Recognition of an Rhs protein by a designed minibinder

A glutamate next to a leucine flanked by glycines marked the binding site on the target, the type IV secretion protein Rhs from Bacteroidota. Around it lay loops with accessible backbone groups and strands bearing tyrosines and charged side chains.

Target sequence: MKYLPPIIIFLLLSSANLLAQKKKEVKQHKIKSSYTTVTENGKTINEDKSVFDAKGNEIEKTNYNKEGVLTSVVKFKYNGEGDAVEELEYDAKNSLKEKRVMKYNGLGEKTEELVYDKDDKLLKKHSYTYDGKGLKTERKTVDASGKIISVKKYGYEFK

Starting minibinder, 93 residues: SRIRREAERLLYTAQYVLAQVEAGLDDGDDDDDDPISTSEFARRFRRFLRKYGLEERGEPYLEGFRAARNAADRIAVLEEAIEFLEDLIEELQ

Here is the predicted structure of the unmutated complex.
């Protein structure tokens, strides 16, 4: 009885007109799901699909390869600020592949990401630092025992 | 002021993300390899708007980020968010 078809938004307008029209449509209709398709040689295939909660957070994303075959489904949980605090990735066979847990500072910058396997065993932890302009400066990765396995540094040049 | 400094921080990051999208280097999703993504900027922007009571003024931009489906969409909403932040920073002078 209750049927909520997906809403497709394809607009070919100037950037100012496109943004104004998208704001009106989003405000009026409370998008609950969306999808992207591509048409080649007369064949239309899905590229991805998204499902949203009432607050507009993406709670599920379905990914397809270029042949239109489902490759993964990712499910998300959020805190009260709208930050994604948990991701569950399932493979094409609907088997859990990976779980990620994320933590944020008061500016909404991700400070930690914990990666677990399908059996809820910690695989690694990423820790992030930021400069005074909000750009990431370092990612440190440790394994389950706390041993440093990599350090990535980010540099920026502005002109 | 604190609000002005945080707005300038957001403006700087928005300009960086816009440049990355224009260069084809941002797919819109948060990624361990990227310095900052469109989605990460949008989350920080929402937190800022809530912190300073600007939710009503900023909601159209947040909806725009959520509705964006490609690079052109992300560019358009980033440009508008940048204009909002520039105007806000000027108001705080």
């Amino acid at each position: 009885m209750k049927y909520l078809p997906p809403i497709i938004i394809f607009l070919l307008l100037s950037s100012a007109n496109l943004l104004a029209q998208k704001k009106k449509e989003v405000k009026q209709h409370k998008i609950k799901s969306s999808y992207t398709t591509v048409t080649e040689n007369g064949k239309t295939i899905n590229e991805d699909k998204s499902v949203f909660d009432a607050k507009g957070n993406e709670i599920e994303k379905t990914n397809y390869n270029k042949e239109g075959v489902l490759t993964s489904v990712v499910k998300f949980k959020y805190n009260g600020e709208g930050d994604a605090v948990e991701e569950l990735e399932y493979d094409a066979k609907n088997s859990l592949k990976e779980k990620r847990v994320m933590k944020y500072n008061g500016l909404g910058e991700k400070t930690e990401e914990l990666v677990y396997d399908k059996d809820d065993k910690l695989l690694k932890k990423h820790s992030y630092t930021y400069d005074g302009k909000g750009l990431k400066t370092e990612r440190k990765t440790v394994d389950a025992s706390g041993k440093i396995i990599s350090v990535k540094k980010y540099g920026y040049e502005f002109k | 002021s604190r609000i002005r400094r945080e707005a300038e921080r957001l403006l700087y990051t928005a300009q960086y993300v816009l440049a990355q999208v224009e260069a084809g280097l941002d797919d819109g999703d948060d990624d361990d390899d990227d310095p900052i993504s469109t989605s990460e900027f949008a989350r920080r922007f929402r937190r800022f708007l809530r912190k300073y009571g600007l939710e009503e003024r900023g909601e159209p931009y947040l909806e725009g980020f959520r509705a964006a489906r490609n690079a052109a969409d992300r560019i358009a909403v980033l440009e508008e968010a940048i204009e909002f932040l520039e105007d806000l920073i000027e108001e705080l002078q």

At the outset, R9 on the binder's first helix and R44 on its second formed salt bridges with that glutamate, target E109. An acidic binder loop between these helices met target K136, R139 and K152. All structures and binding outcomes described here were computed, and none was measured. Each trial altered the template, meaning the best design up to that point.

Trial 1. D34E/R66T left predicted binding essentially unchanged. In the binder's acidic loop, E34 kept the hydrogen bond that D34 had made to target K136 through its own backbone. On the third helix, T66 gave up the arginine's packing against target F52 and G56, which suggested that this contact was dispensable. The starting design remained the template.

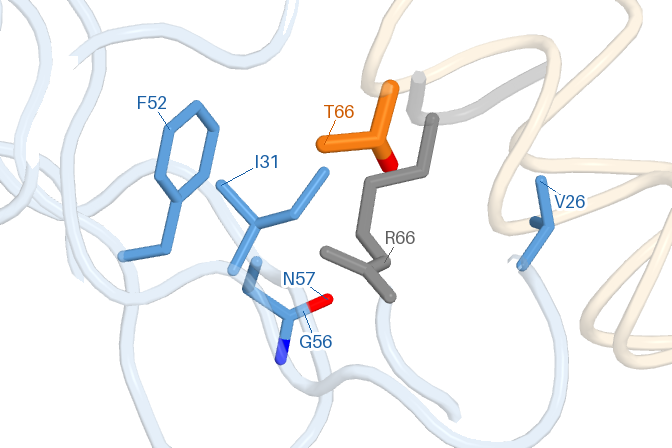
R66T near target V26, F52 and G56, with the old side chain in gray, the new one in orange and target residues in blue. The close-ups each come from a single predicted structure, whose polar contacts are dashed; a bond that most other predictions lack is treated as absent in the text.

Trial 2. D30N was expected neither to help nor to hurt. Neither side chain at this loop position held a lasting contact with the target. The binder shifted and its D32 and D33 gained interactions with target R139, but without evident net benefit, and the substitution was dropped.

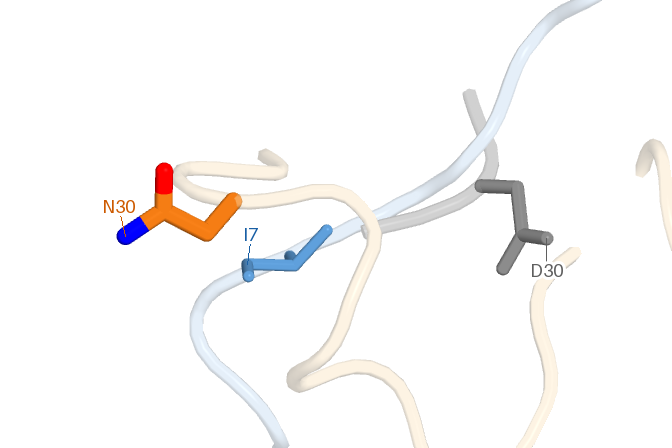
D30N near target I7, with the old binder superimposed on the new pose.

Trial 3. With R66K/E80G, predicted binding stayed about the same. Binder K66 preserved the positive charge but lost the packing on target F52 and G56 as the pose moved. Position 80, on the binder's fourth helix, engaged the target neither before nor after. The template was retained.

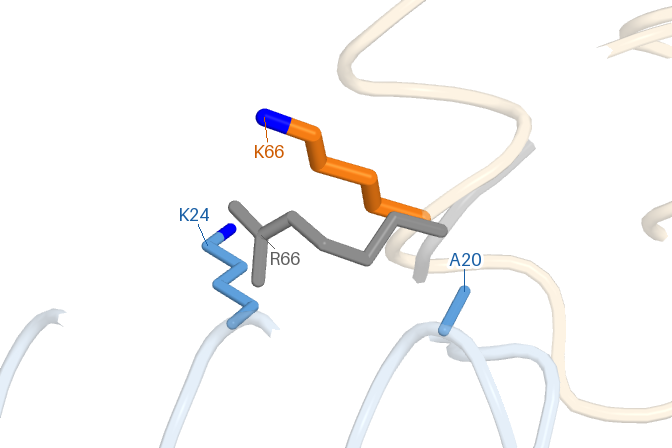
R66K near target A20 and K24, with the old binder superimposed on the new pose.

Trial 4. P35Y/D73E was predicted to stabilize the complex and became the template. The loop proline had rested on target Y156, whereas the new tyrosine found no steady partner, and position 73 on the fourth helix had none in either form. The substituted residues' own contacts therefore did not explain the gain. It may have come from a repositioning in which binder T13 hydrogen-bonded to the backbone of target K133, and binder D33 to target Y128.

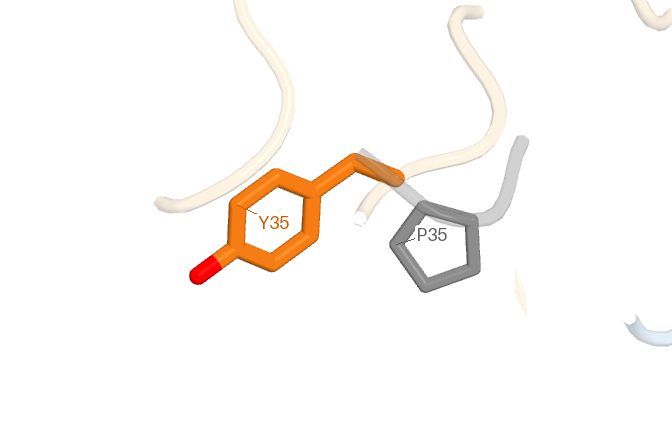
P35Y, with the old binder superimposed on the new pose and no target residue near enough to draw.

Trial 5. R9H reduced predicted binding and was discarded. From the first helix, the arginine had formed a salt bridge with target E109 and a hydrogen bond to the backbone of target D131. Histidine still packed in this region and hydrogen-bonded to target E109, G132 and G134, but the salt bridge was gone. A short, mostly neutral ring was apparently a poor replacement for a long cation here.

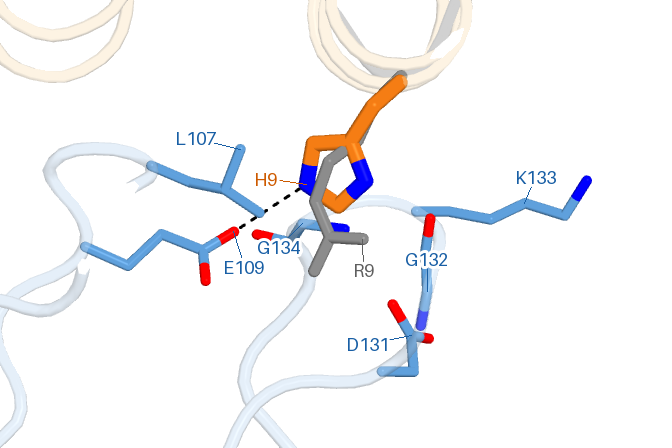
R9H among target L107, E109 and D131 to G134, with the old binder superimposed on the new pose.

Trial 6. D34E/R44H/R69P was predicted to destabilize the complex severely, and the template stood. The variant could not be placed reliably, so its contacts were unknown. Binder R44 had linked target E109 to the backbone of target G134, binder D34 had paired with target K152, and binder R69 had only grazed the surface from a loop. Since D34E had been tolerated earlier, losing R44 was a plausible cause, although the new proline could also have contributed.

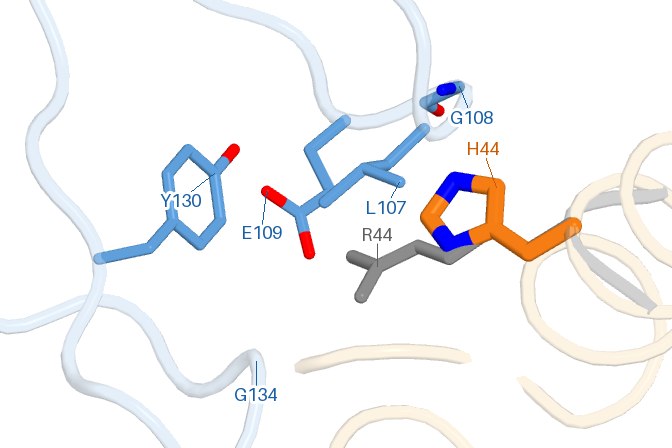
R44H near target E109, Y130 and G134, with the variant superimposed on the template's pose.

Trial 7. Predicted binding fell sharply with D31L/I36M/R47N, which was not kept. In the template's loop, D31 had lacked a steady partner and I36 had brushed target G134 and L135, while R47 on the second helix had lain against target E81, L107 and G108. No dependable arrangement emerged for the variant, and the loss could not be assigned to any one substitution.

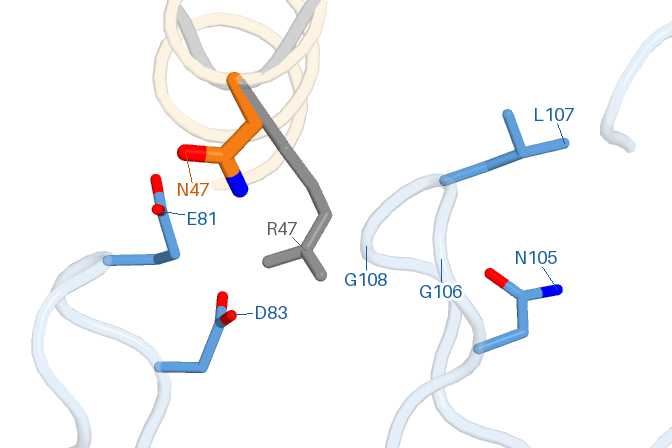
R47N near target E81, D83, L107 and G108, with the variant superimposed on the template's pose.

Trial 8. R47H was expected to help, and it was carried forward. The histidine preserved the second helix's packing against target E81, L107 and G108 and added packing and a hydrogen bond with target D83. Its compact polar ring probably fitted this acidic edge better than the flexible arginine had. The binder also shifted, bringing its Y12 against target L135 and F158, so the benefit need not have been wholly local.

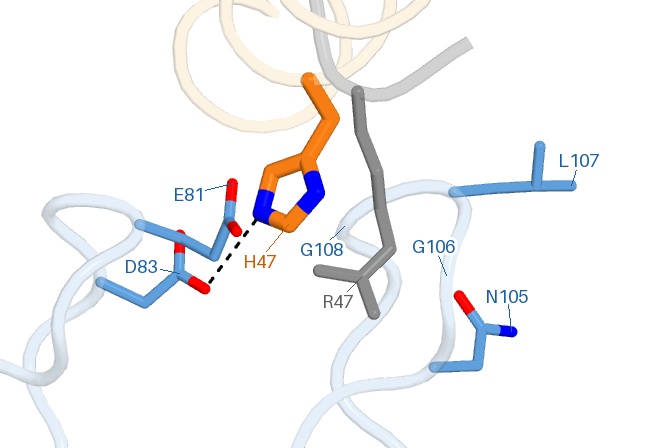
R47H beside target E81, D83 and N105 to G108.

Trial 9. D34I/R44F was predicted to destabilize the complex and was set aside. Binder F44 lay against target G108 and E109 but could reproduce neither the arginine's salt bridge with E109 nor its hydrogen bond to target G134. In the binder's loop, I34 lost the backbone hydrogen bond to target K136. Both substitutions put hydrocarbon where polar interactions had been, and either could have been responsible.

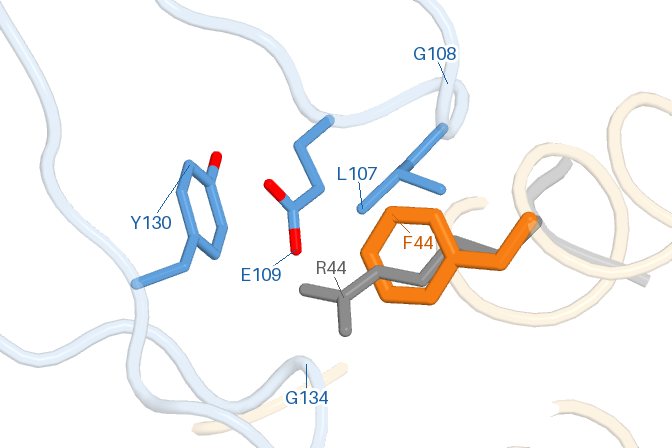
R44F beside target G108, E109, Y130 and G134.

Trial 10. E6P/D32R was expected to hurt, so the template was kept. Binder D32 had formed salt bridges with target R100 and R139 and a hydrogen bond with target H126. Arginine forfeited these and placed its positive charge beside target R100, a likely source of repulsion. Binder E6 had only skimmed target L107, but proline may have added a separate cost by disturbing the first helix.

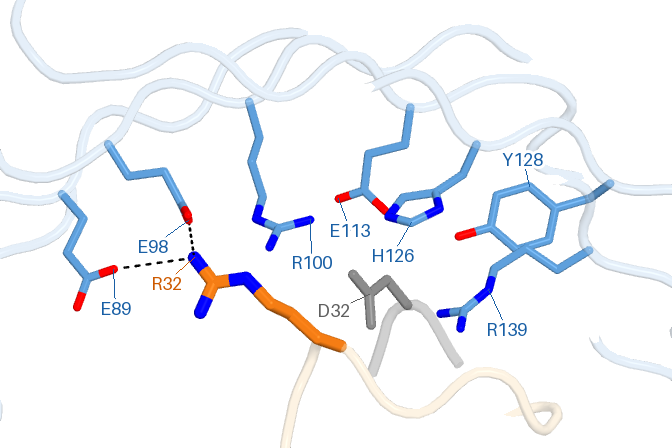
D32R among target R100, E113, H126, Y128 and R139.

Trial 11. Y35P/E40D made little difference to predicted binding and was not adopted. In the current template, binder Y35 lay on target Y154 and Y156 and hydrogen-bonded to the backbone of target G155; proline kept the packing without that bond. On the second helix, the shorter D40 lost the glutamate's links to target Y130 and K136. New loop contacts, including a salt bridge from binder D33 to target K152, may have compensated.

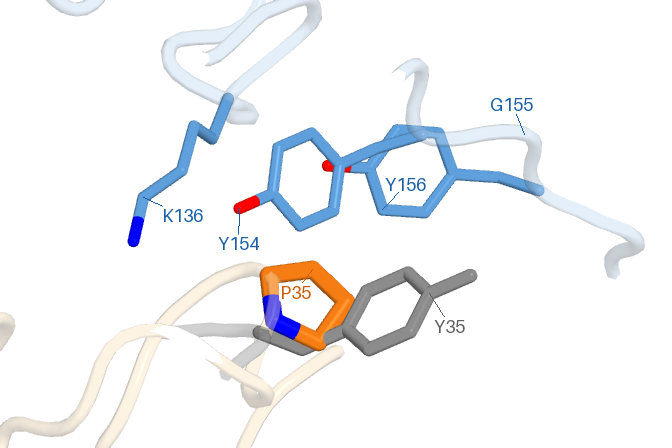
Y35P beside target K136, Y154, G155 and Y156.

Trial 12. R9V/E40P/E56R greatly reduced predicted binding and was rejected. Binder R9 had engaged target G132 to G134, binder E40 had reached target Y130 and K136, and E56 on the third helix had held no lasting contact. The variant had no trustworthy bound model. Loss of the arginine and a proline within the second helix were both reasonable suspects, but their effects could not be separated.

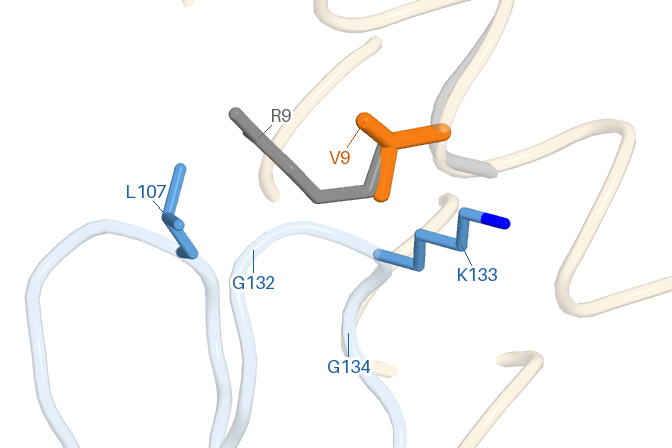
R9V near target L107 and G132 to G134, with the variant superimposed on the template's pose.

Trial 13. R43V was predicted to destabilize the complex, and the arginine stayed. Valine on the second helix still touched target Y104 and G108, but it lost the contact with target D83 and the hydrogen bond to the backbone of target G108. This single substitution suggested that the position needed reach and a hydrogen-bond donor as well as packing.

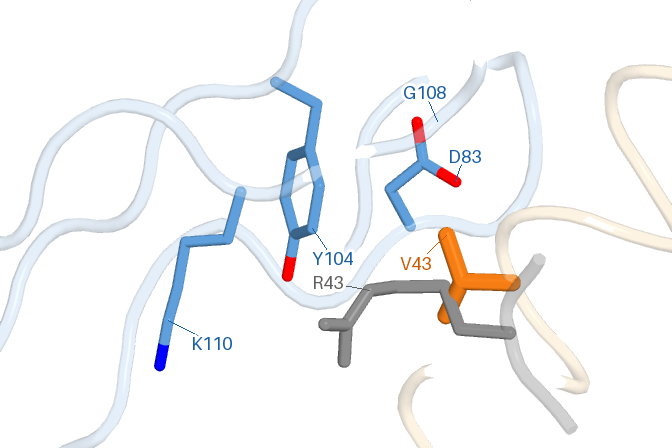
R43V among target D83, Y104, G108 and K110.

Trial 14. After Y35P/F41Q, predicted binding was about unchanged, and the template remained. Proline again covered target Y154 and Y156 without the bond to target G155, while position 41 on the binder's second helix had no steady partner in either form. Together with trial 11, this implied that the tyrosine's hydrogen bond was not essential in this template.

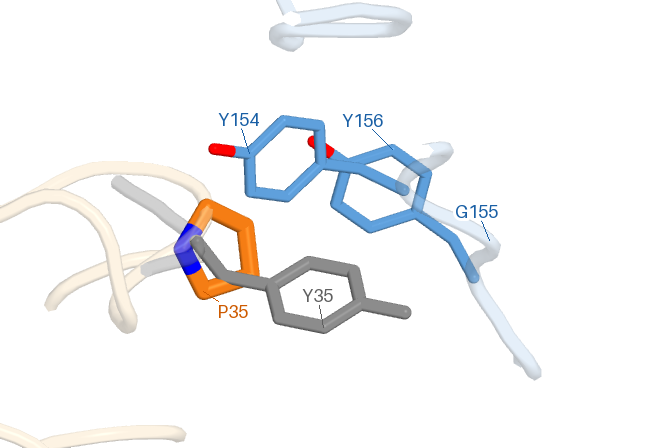
Y35P beside target Y154, G155 and Y156.

Trial 15. E6H/Y12E/I36V improved predicted binding and supplied the next template. On the first helix, H6 turned a glancing contact with target L107 into packing and a hydrogen bond to its backbone. Binder E12 gave up the tyrosine's contacts with target L135 and F158 but stayed against target K133, where a negative charge may have been favorable. Binder V36 touched target K136 more lightly than isoleucine had, and in the shifted pose binder R9 gained packing on target L107 and G132. No single substitution could be credited.

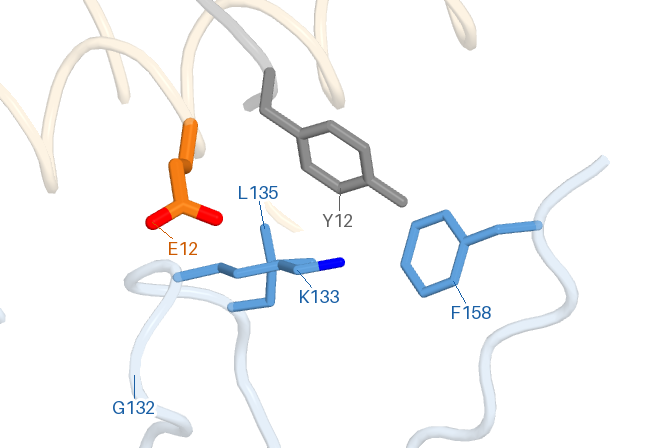
Y12E near target G132, K133, L135 and F158.

Trial 16. R9T/R44N/R66Q was expected to hurt badly and was discarded. It removed the binder arginines that paired with target E109 and bonded to the backbone of target D131, G132 and G134, along with the one resting on target K23. No reliable bound structure was obtained. Because earlier changes at binder position 66 had been tolerated, the short neutral side chains at 9 and 44 were the likelier cause.

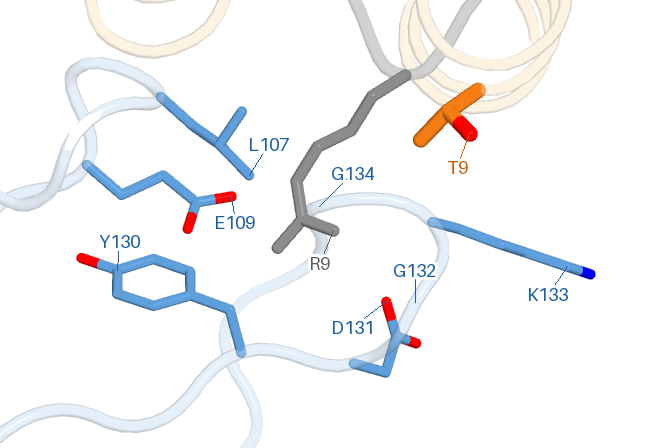
R9T near target L107, E109 and Y130 to G134, with the variant superimposed on the template's pose.

Trial 17. D33E/R44G brought a large reduction in predicted binding and was not kept. In the binder's loop, E33 preserved the salt bridge with target R139 and added one with target K152, though its backbone bond to target Y154 was lost. Binder G44 surrendered the interactions with target E109 and G134, and glycine may also have loosened the helix. This pointed toward position 44, without isolating it.

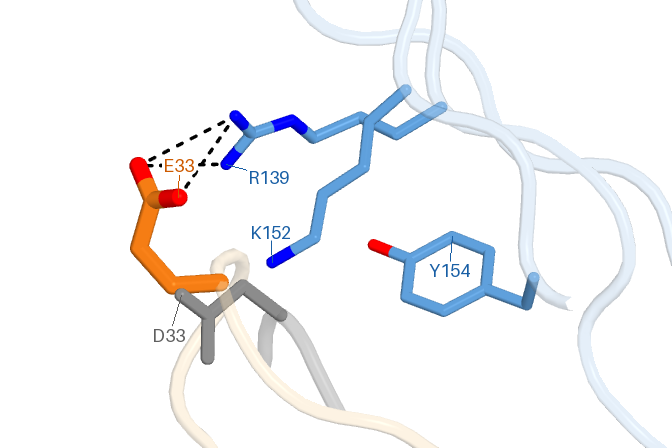
D33E beside target R139, K152 and Y154.

Trial 18. V77I had no appreciable effect on predicted binding. Neither valine nor the slightly larger isoleucine engaged the target from this position on the fourth helix, and the template was left as it was.

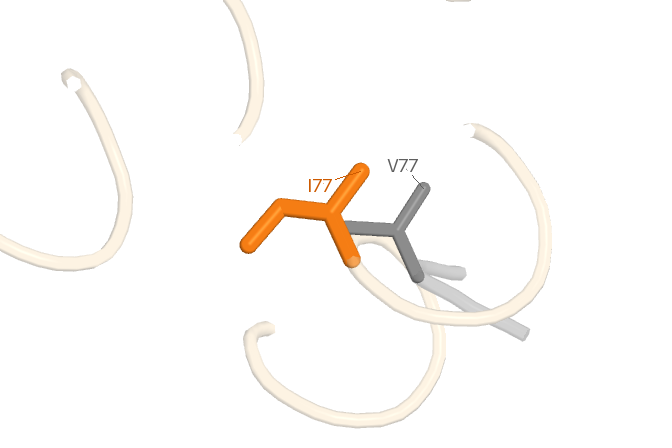
V77I, with no target residue near enough to draw.

The best design overall was the template from trial 15, carrying E6H/Y12E/P35Y/I36V/R47H/D73E. Its predicted binding was far better than that of the starting design, and its interface was modelled with confidence.

Final sequence: SRIRRHAERLLETAQYVLAQVEAGLDDGDDDDDDYVSTSEFARRFRHFLRKYGLEERGEPYLEGFRAARNAAERIAVLEEAIEFLEDLIEELQ

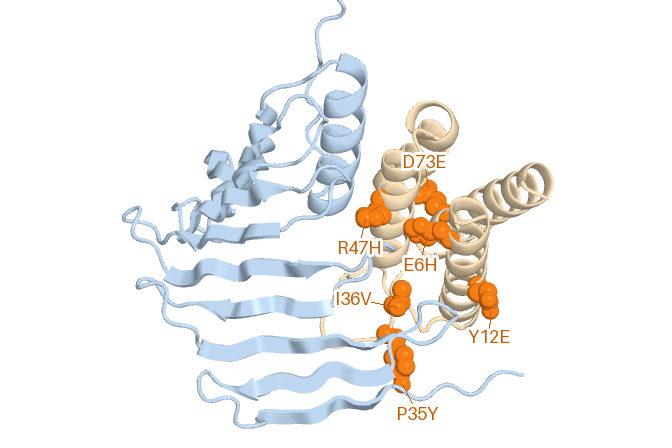
The final complex, with the target in pale blue, the binder in pale orange and side chains that differ from the start as orange spheres.

For this target, the predictions favored arginines at binder positions 9, 43 and 44, whose long side chains could pair with target E109 or D83 while donating hydrogen bonds to loop backbone. Single substitutions supported this at 9 and 43. Every replacement at 44 also fared worse, though always alongside other changes. At binder position 47, a histidine bonded to target D83 was preferred to arginine.

The predictions also favored an acidic binder loop, with D32 and D33 facing target lysine and arginine side chains and the loop's backbone bonded to target K136, K152 and Y154. Either tyrosine or proline at binder position 35 could cover target Y154 and Y156, while binder H6, E12 and V36 were favored as a group. Binder Y16 lay on target L135 and Y156 but was never varied, and changes at binder positions 30, 66 and 77 could be tolerated. The changes to avoid were short or uncharged replacements for the central arginines and, less certainly, a positive charge at binder position 32 or proline within the contacting helices.